Student: What surface of the target does this antibody Fv cover?

Tutor: It covers a largely helical patch, with adjoining loop and strand residues, on Fur, the ferric uptake regulation protein from Eubacteriales. All structures and outcomes here are computed predictions, with no measurement behind them.

Student: Here is the Fur sequence: MARKNFSEKREAIYSLIRNTKTHPSAEWVYQQLKDKYPNISLGTVYRNMAMFVEQGLIVSIGTVNGRERFDADTSLHAHFICDECEAVIDLDYLPYDRELDDSVALNTGHSVKNHSVFFHGKCRRCVEKSFI

And here is the starting antibody: VH: QVQLVQSGAEVKKPGSSVKVSCKASGGNFSDYDYSWVRQAPGQGLEWMGGIYLDEGATNYAQKFQGRVTITADESTSTAYMELSSLRSEDTAVYYCARGEYISIYSQYFDVWGQGTMVTVSS VL: QSVLTQPPSVSGAPGQRVTISCTGGNSNIGAGSLLHWYQQLPGAAPKLLIYGGNKRPSGVPDRFSGSQSGTSASLAITGLQADDEADYYCQSWNYLSLLVFFGGGTQLTVL

Predicted structure:
């Protein structure tokens, strides 16, 4: 009965990423799945997530403290990265600024596909914790 | 500490098969992937294929497709590589190596077996 | 098609710095793929030396360093010692095809 649960594990990996707003790492996904799938390997998680990136189901949003973070919302939107707690927070109120792409193309002659926006600092929760 | 201990040297005739074992100790065998890499005398490292234990899947280099079979026995924590239709060019040291990941894009080999010399002579 | 290219040999005197290059093709290795390095002493199995382009496993001295830009990587060895005389291999993994590639190897001679 060797490979009975492979497609089930793939679905579980995707469901975890889609259903969390924390922009998880592959390692977090692995740790969440160990209880239900004690035999699951990091390699299985990594290979399935690489496939999801290739298929456009998730996107990499970059590295936070040495770990790549992922988002199942593949739309172009901004993120805030907390330098203290490492949270990655959606900034849904900020619209994508296509005029910035156009300005770069006009002034440089480059063919601009898109841009990403990342803000760094101390998130609201961490600001509140620093008041003693 | 993880160790990979391979079976002993073998002398084979052309046209026969060889099966080399690789026993893992000191770790969770089923949590990792295992590859076989060979080295002919005076030559470089040549990846032959690997097994992804969680999935039970194998992948082989094109050069060895159809001649190599990689298997594993989880109850004994042992990976196996069988190479059939041996030729003199298959004389080499055969290594097993444990696959580890640093990211979704990158696998490396953190632990290597001691190697198994296979000599094919007519 | 991606082939990892290394110089066949390099040499240096004790105490000096040497570098070993590893260059691959861009499309078959994939974006974000990292190159890893192995040292093989005479008569021994390969041993992991550098992983993830620039990381050292425990027990590897800091005079070994790696760097990577795209599909090109470099291994640097400073303070060269006679015991560094070995073969050095770079390695990649294509996450789409699941194929592993080794460079042809570089023989380091310590003069």
């Amino acid at each position: 009965m060797a490979r009975k649960n492979f497609s089930e594990k793939r679905e579980a990996i995707y469901s975890l990423i889609r259903n969390t707003k924390t922009h998880p790492s592959a390692e977090w996904v692995y740790q969440q799945l160990k209880d239900k799938y004690p035999n699951i390997s990091l390699g299985t998680v990594y290979r399935n997530m690489a496939m999801f990136v290739e298929q456009g189901l998730i996107v990499s949003i970059g590295t936070v403290n040495g770990r790549e973070r992922f988002d199942a919302d593949t739309s172009l939107h901004a993120h805030f990265i907390c330098d203290e707690c490492e949270a990655v927070i959606d900034l849904d109120y900020l619209p994508y600024d296509r005029e910035l792409d156009d300005s770069v193309a006009l002034n440089t002659g480059h063919s601009v596909k898109n841009h990403s926006v990342f803000f760094h600092g101390k998130c609201r929760r961490c600001v509140e914790k620093s008041f003693i | 500490q993880v160790q990979l201990v391979q079976s002993g040297a073998e002398v084979k005739k052309p046209g026969s098969s060889v099966k080399v074992s690789c026993k893992a100790s000191g770790g969770n065998f089923s949590d990792y992937d295992y590859s076989w890499v060979r080295q002919a005398p005076g030559q470089g490292l040549e990846w032959m294929g690997g097994i992804y234990l969680d999935e039970g899947a194998t992948n082989y280099a094109q050069k060895f497709q159809g001649r190599v079979t990689i298997t594993a026995d989880e109850s004994t924590s042992t990976a196996y590589m069988e190479l059939s239709s041996l030729r003199s060019e298959d004389t080499a040291v055969y290594y097993c190596a444990r696959g580890e990941y640093i990211s979704i894009y990158s696998q490396y080999f953190d632990v290597w077996g001691q190697g198994t010399m296979v000599t094919v002579s007519s | 098609q991606s082939v990892l290219t290394q110089p066949p040999s390099v040499s240096g005197a004790p105490g000096q710095r040497v570098t070993i290059s590893c260059t691959g093709g861009n499309s078959n290795i994939g974006a974000g793929s990292l190159l890893h390095w192995y040292q093989q002493l005479p008569g021994a199995a390969p041993k992991l030396l550098i992983y993830g382009g620039n990381k050292r496993p425990s027990g590897v001295p800091d005079r070994f360093s790696g760097s990577q830009s795209g599909t090109s990587a470099s291994l640097a060895i400073t303070g060269l010692q006679a015991d560094d005389e070995a073969d050095y291999y770079c390695q990649s993994w294509n996450y789409l095809s699941l194929l592993v590639f080794f460079g042809g190897g570089t023989q380091l001679t310590v003069l």

How do we refer to their residues?

Tutor: Antibody residues carry VH or VL, and the rest belong to Fur. Numbering runs sequentially along each chain, without an antibody numbering scheme. Each trial is compared with the baseline, the best design so far.

Student: What happens with aspartate in place of VH Ser103, in CDR-H3?

Tutor: Predicted affinity increases, and the change enters the baseline. Both serine and aspartate only graze Fur's Tyr46, so the contacts don't explain the gain.

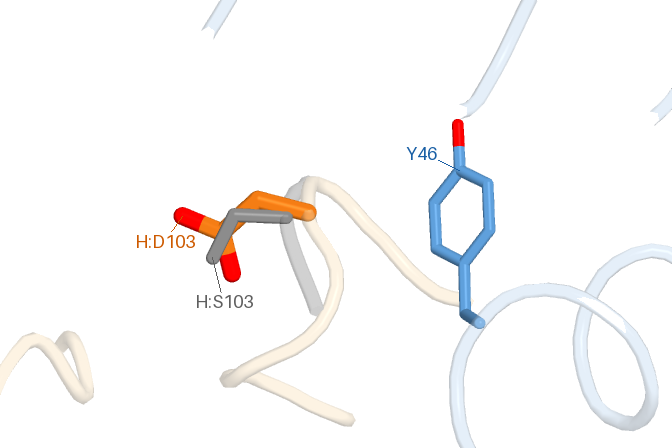
Aspartate (orange) in place of VH Ser103 (gray), with Fur's Tyr46 (blue). Dashes in these pictures mark polar contacts in a single prediction; the text goes by what most predictions agree on, which may be fewer bonds.

Student: And tyrosine in place of VL Leu98, in CDR-L3?

Tutor: Computed binding goes down, so leucine stays. It rests against Fur's Arg47, whereas tyrosine finds no lasting contact. The larger, stiffer ring may fit poorly beside that arginine.

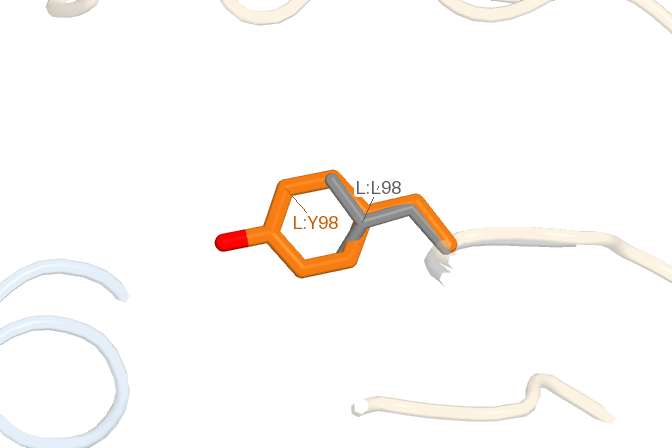
Tyrosine in place of VL Leu98, with the old binder overlaid on the new pose.

Student: What about aspartate in place of VH Gly56, in CDR-H2?

Tutor: Predicted affinity is essentially unchanged, and the baseline keeps glycine. Neither residue engages Fur steadily, so the added charge apparently has no partner.

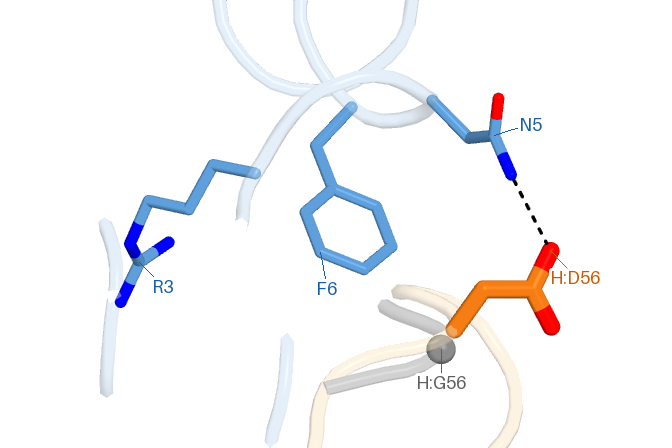
Aspartate in place of VH Gly56, with Fur's Arg3, Asn5 and Phe6.

Student: How does glutamate in place of VL Leu96, in CDR-L3, fare?

Tutor: It brings a large predicted loss. Leucine lies against Fur's Glu54, and the variant has no reliable placement on the target. Putting one negative charge beside another probably causes repulsion.

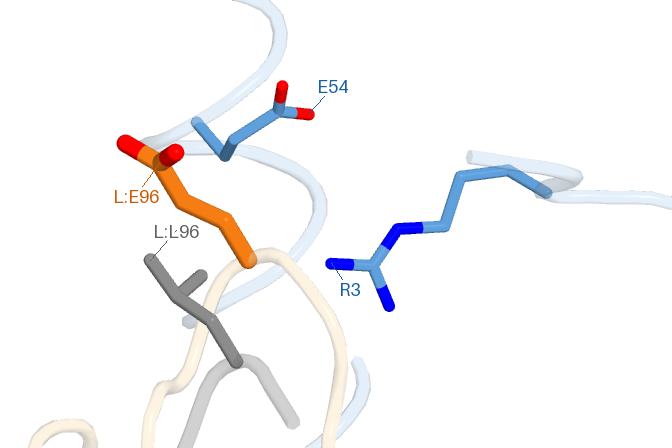
Glutamate in place of VL Leu96, with Fur's Arg3 and Glu54.

Student: And aspartate in place of VH Glu55, in CDR-H2?

Tutor: Predicted affinity is far lower. Glutamate touches Fur's Phe6 and Thr44 and forms a salt bridge with Arg47; with aspartate, the binding arrangement becomes uncertain. The charge is the same but the side chain is one carbon shorter, which suggests that reach matters.

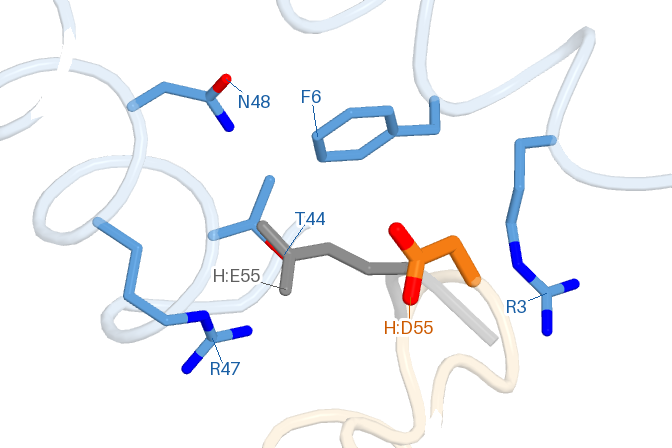
Aspartate in place of VH Glu55, overlaid on the earlier pose, with Fur's Phe6, Thr44 and Arg47.

Student: What does lysine in place of VH Tyr52, in the same loop, do?

Tutor: Computed binding goes down sharply. Tyrosine leans on Fur's Arg47, and aromatic rings suit arginine's flat, charged end. The variant cannot be placed with confidence, plausibly because lysine removes the ring and brings two positive charges together.

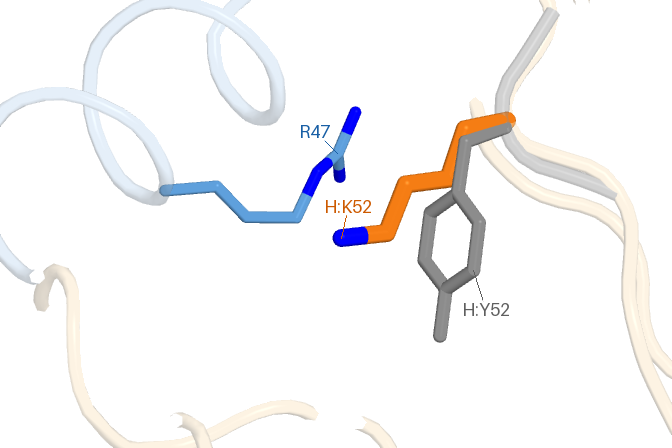
Lysine in place of VH Tyr52, overlaid on the earlier pose, with Fur's Arg47.

Student: What about tryptophan in place of VH Asp54, also in CDR-H2?

Tutor: Predicted affinity decreases greatly. Aspartate nestles among Fur's Lys9, Ile40, Ser41 and Thr44, with a salt bridge to Lys9 and hydrogen bonds to Thr44 and the Ser41 backbone. No dependable complex emerges with tryptophan, which is bulky, uncharged and probably unable to replace that network.

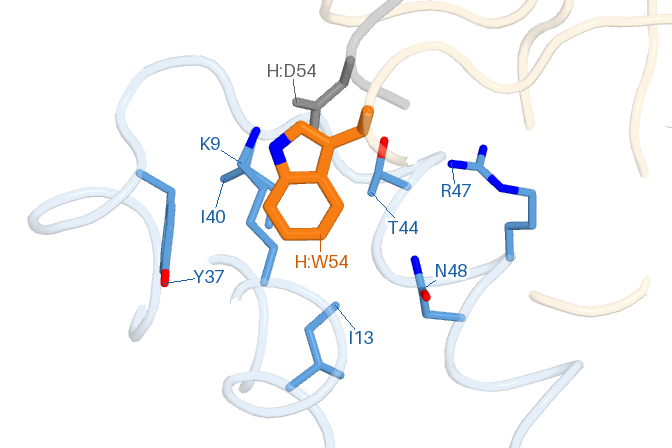
Tryptophan in place of VH Asp54, with Fur's Lys9, Ile40 and Thr44.

Student: How does valine in place of VL Leu96 fare?

Tutor: Predicted affinity is higher, and valine joins VH Asp103 in the baseline. Like leucine, it sits against Fur's Glu54 without bringing a negative charge. That shared contact leaves it unclear why the smaller side chain does better.

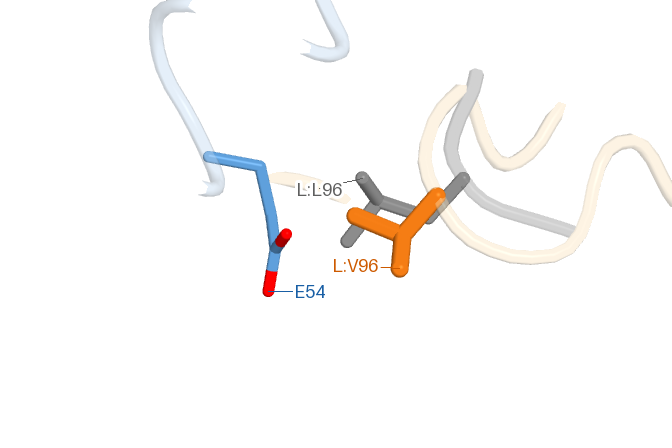
Valine in place of VL Leu96, with Fur's Glu54.

Student: And aspartate in place of VH Tyr105, in CDR-H3?

Tutor: This trial gives a large predicted loss. Tyrosine presses against Fur's Glu68 and hydrogen-bonds to it, while the variant's position is unresolved. Aspartate likely loses both interactions and may repel the glutamate.

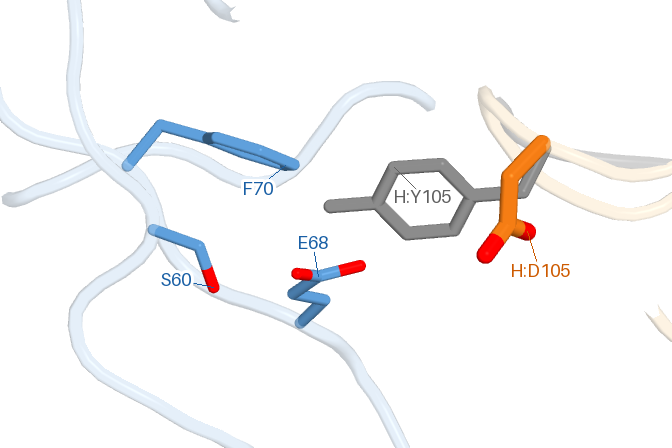
Aspartate in place of VH Tyr105, with Fur's Ser60, Glu68 and Phe70.

Student: What happens with tryptophan in place of VH Glu55?

Tutor: Computed binding goes down steeply. In this baseline, glutamate touches Fur's Thr44, makes a salt bridge with Arg47 and hydrogen-bonds to Asn48. Tryptophan keeps a bond to Asn48, but the antibody shifts, and the ring meets Arg10, Met51, Phe52 and Gln55.

Elsewhere, backbone hydrogen bonds form between VH Asp31 and Arg47 and between VH Asp54 and Arg10, and VH Asp33 settles against Arg47. However, VH Asp54 loses its links to Lys9, Ser41 and Thr44. The new contacts apparently cannot make up for the lost polar network.

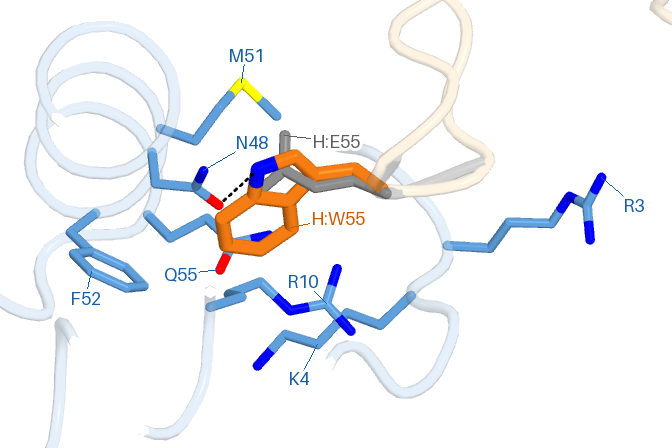
Tryptophan in place of VH Glu55, with the old binder overlaid on the new pose beside Fur's Arg10, Asn48, Met51, Phe52 and Gln55.

Student: What about proline in place of VH Tyr101, in CDR-H3?

Tutor: Predicted affinity is much lower. Tyrosine covers Fur's Gly43 and Tyr46 and hydrogen-bonds to Arg47; with proline, no convincing arrangement appears. Proline lacks the aromatic ring and hydroxyl, and may also bend the loop.

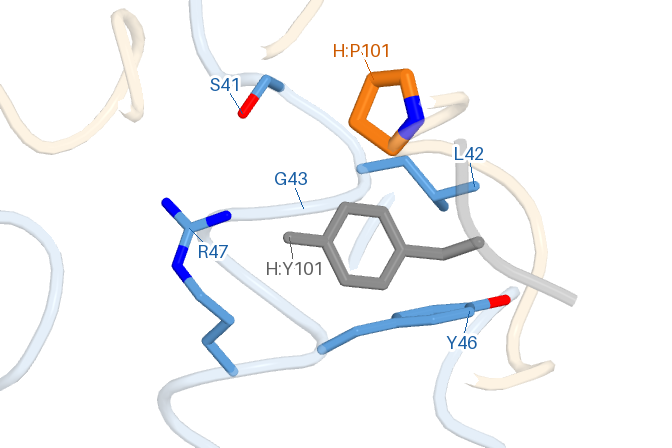
Proline in place of VH Tyr101, overlaid on the earlier pose, with Fur's Gly43, Tyr46 and Arg47.

Student: And tyrosine in place of VL Trp93, in CDR-L3?

Tutor: Computed binding goes up, and the baseline adopts this change. Tryptophan lies against Fur's Arg47, whereas tyrosine only brushes it. Meanwhile VL Leu98 regains the packing against Arg47 seen earlier, so the smaller ring may give that leucine room to settle.

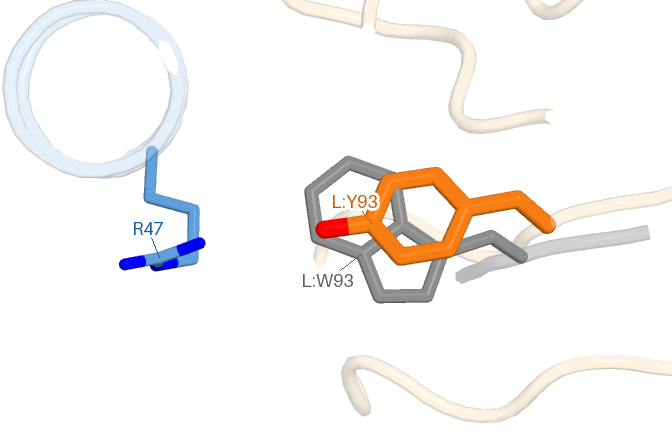
Tyrosine in place of VL Trp93, with Fur's Arg47.

Student: What does leucine in place of VH Tyr105 do?

Tutor: Predicted affinity decreases sharply. Leucine cannot supply tyrosine's hydrogen bond to Fur's Glu68, and the complex becomes uncertain. Since both aspartate and leucine fare badly, charge repulsion alone is insufficient as an explanation; the ring and its hydroxyl probably matter.

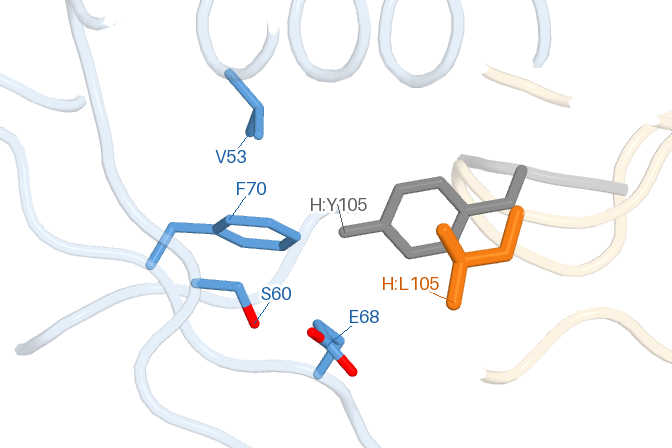
Leucine in place of VH Tyr105, with Fur's Val53, Ser60, Glu68 and Phe70.

Student: How about arginine in place of VH Asp54?

Tutor: The predicted loss is large. Aspartate now pairs with Fur's Lys9 and hydrogen-bonds to Thr44 and to both the side chain and backbone of Ser41. Arginine yields no trustworthy placement, perhaps because it crowds this site and repels the lysine.

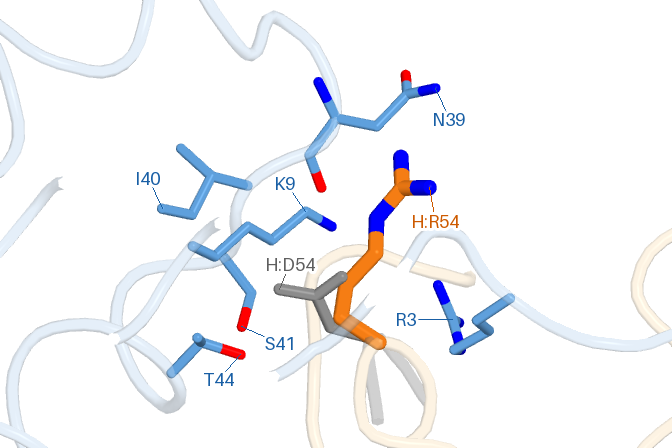
Arginine in place of VH Asp54, overlaid on the earlier pose, with Fur's Lys9, Ser41 and Thr44.

Student: And leucine in place of VH Asp54?

Tutor: Predicted affinity is again far lower, with the antibody's position in doubt. Leucine is nearer aspartate's size, but its side chain cannot bond to Fur's Lys9, Ser41 or Thr44. Together with tryptophan and arginine, it points to a need for the carboxylate itself.

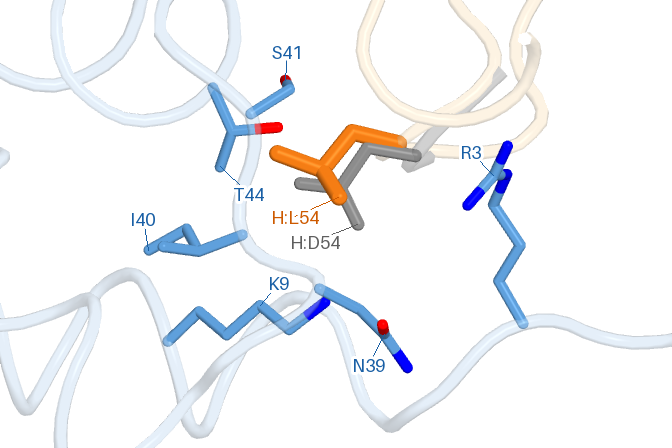
Leucine in place of VH Asp54, overlaid on the earlier pose, with Fur's Lys9, Ser41 and Thr44.

Student: What happens with tryptophan in place of VH Ile104, in CDR-H3?

Tutor: Computed binding goes down a long way. Isoleucine fits a hydrophobic patch formed by Fur's Tyr46, Met49, Ala50 and Phe70. The variant has no clear binding mode, suggesting that tryptophan, though hydrophobic, is too large there.

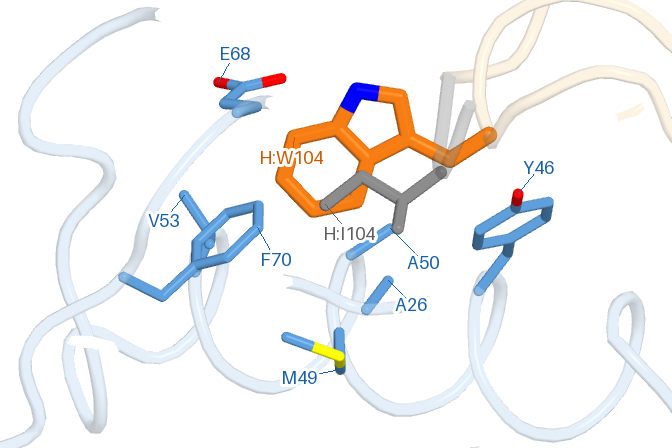
Tryptophan in place of VH Ile104, with Fur's Tyr46, Met49, Ala50 and Phe70.

Student: Which design is best overall?

Tutor: The one with aspartate in place of VH Ser103, valine in place of VL Leu96 and tyrosine in place of VL Trp93. Its predicted affinity is far higher than the starting design's, and its interface is modelled with confidence.

Its sequence is: VH: QVQLVQSGAEVKKPGSSVKVSCKASGGNFSDYDYSWVRQAPGQGLEWMGGIYLDEGATNYAQKFQGRVTITADESTSTAYMELSSLRSEDTAVYYCARGEYIDIYSQYFDVWGQGTMVTVSS VL: QSVLTQPPSVSGAPGQRVTISCTGGNSNIGAGSLLHWYQQLPGAAPKLLIYGGNKRPSGVPDRFSGSQSGTSASLAITGLQADDEADYYCQSYNYVSLLVFFGGGTQLTVL

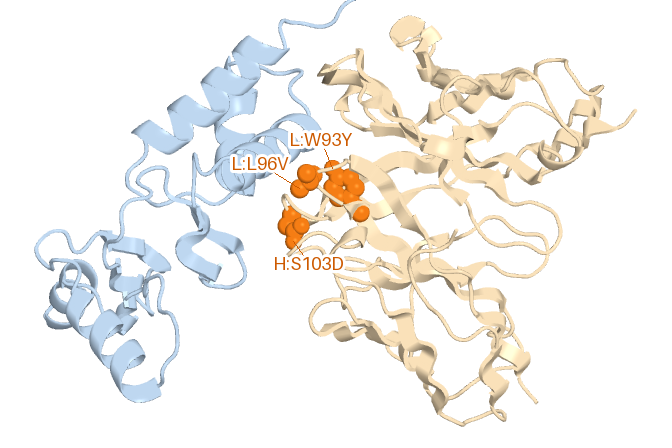
The final complex, with Fur pale blue, the antibody pale orange and the changed side chains as orange spheres.

Student: What does this target want from a binder?

Tutor: The predictions favor surrounding Fur's Arg47 with acids at VH Asp33 and VH Glu55, aromatic rings at VH Tyr52 and VH Tyr101, and the aliphatic VL Leu98. The acids appear to have distinct jobs: VH Glu55 supplies reach, while VH Asp54 ties together Lys9, Ser41 and Thr44. Further along, VH Ile104 suits the hydrophobic patch, and VH Tyr105 offers Glu68 a hydrogen bond.

They also favor VH Asp103, for unclear reasons, and the smaller side chains of VL Tyr93 and VL Val96. They argue against placing like charges beside Lys9, Arg47, Glu54 or Glu68, removing the polar anchors, or forcing tryptophan into the positions held by VH Asp54, VH Glu55 and VH Ile104.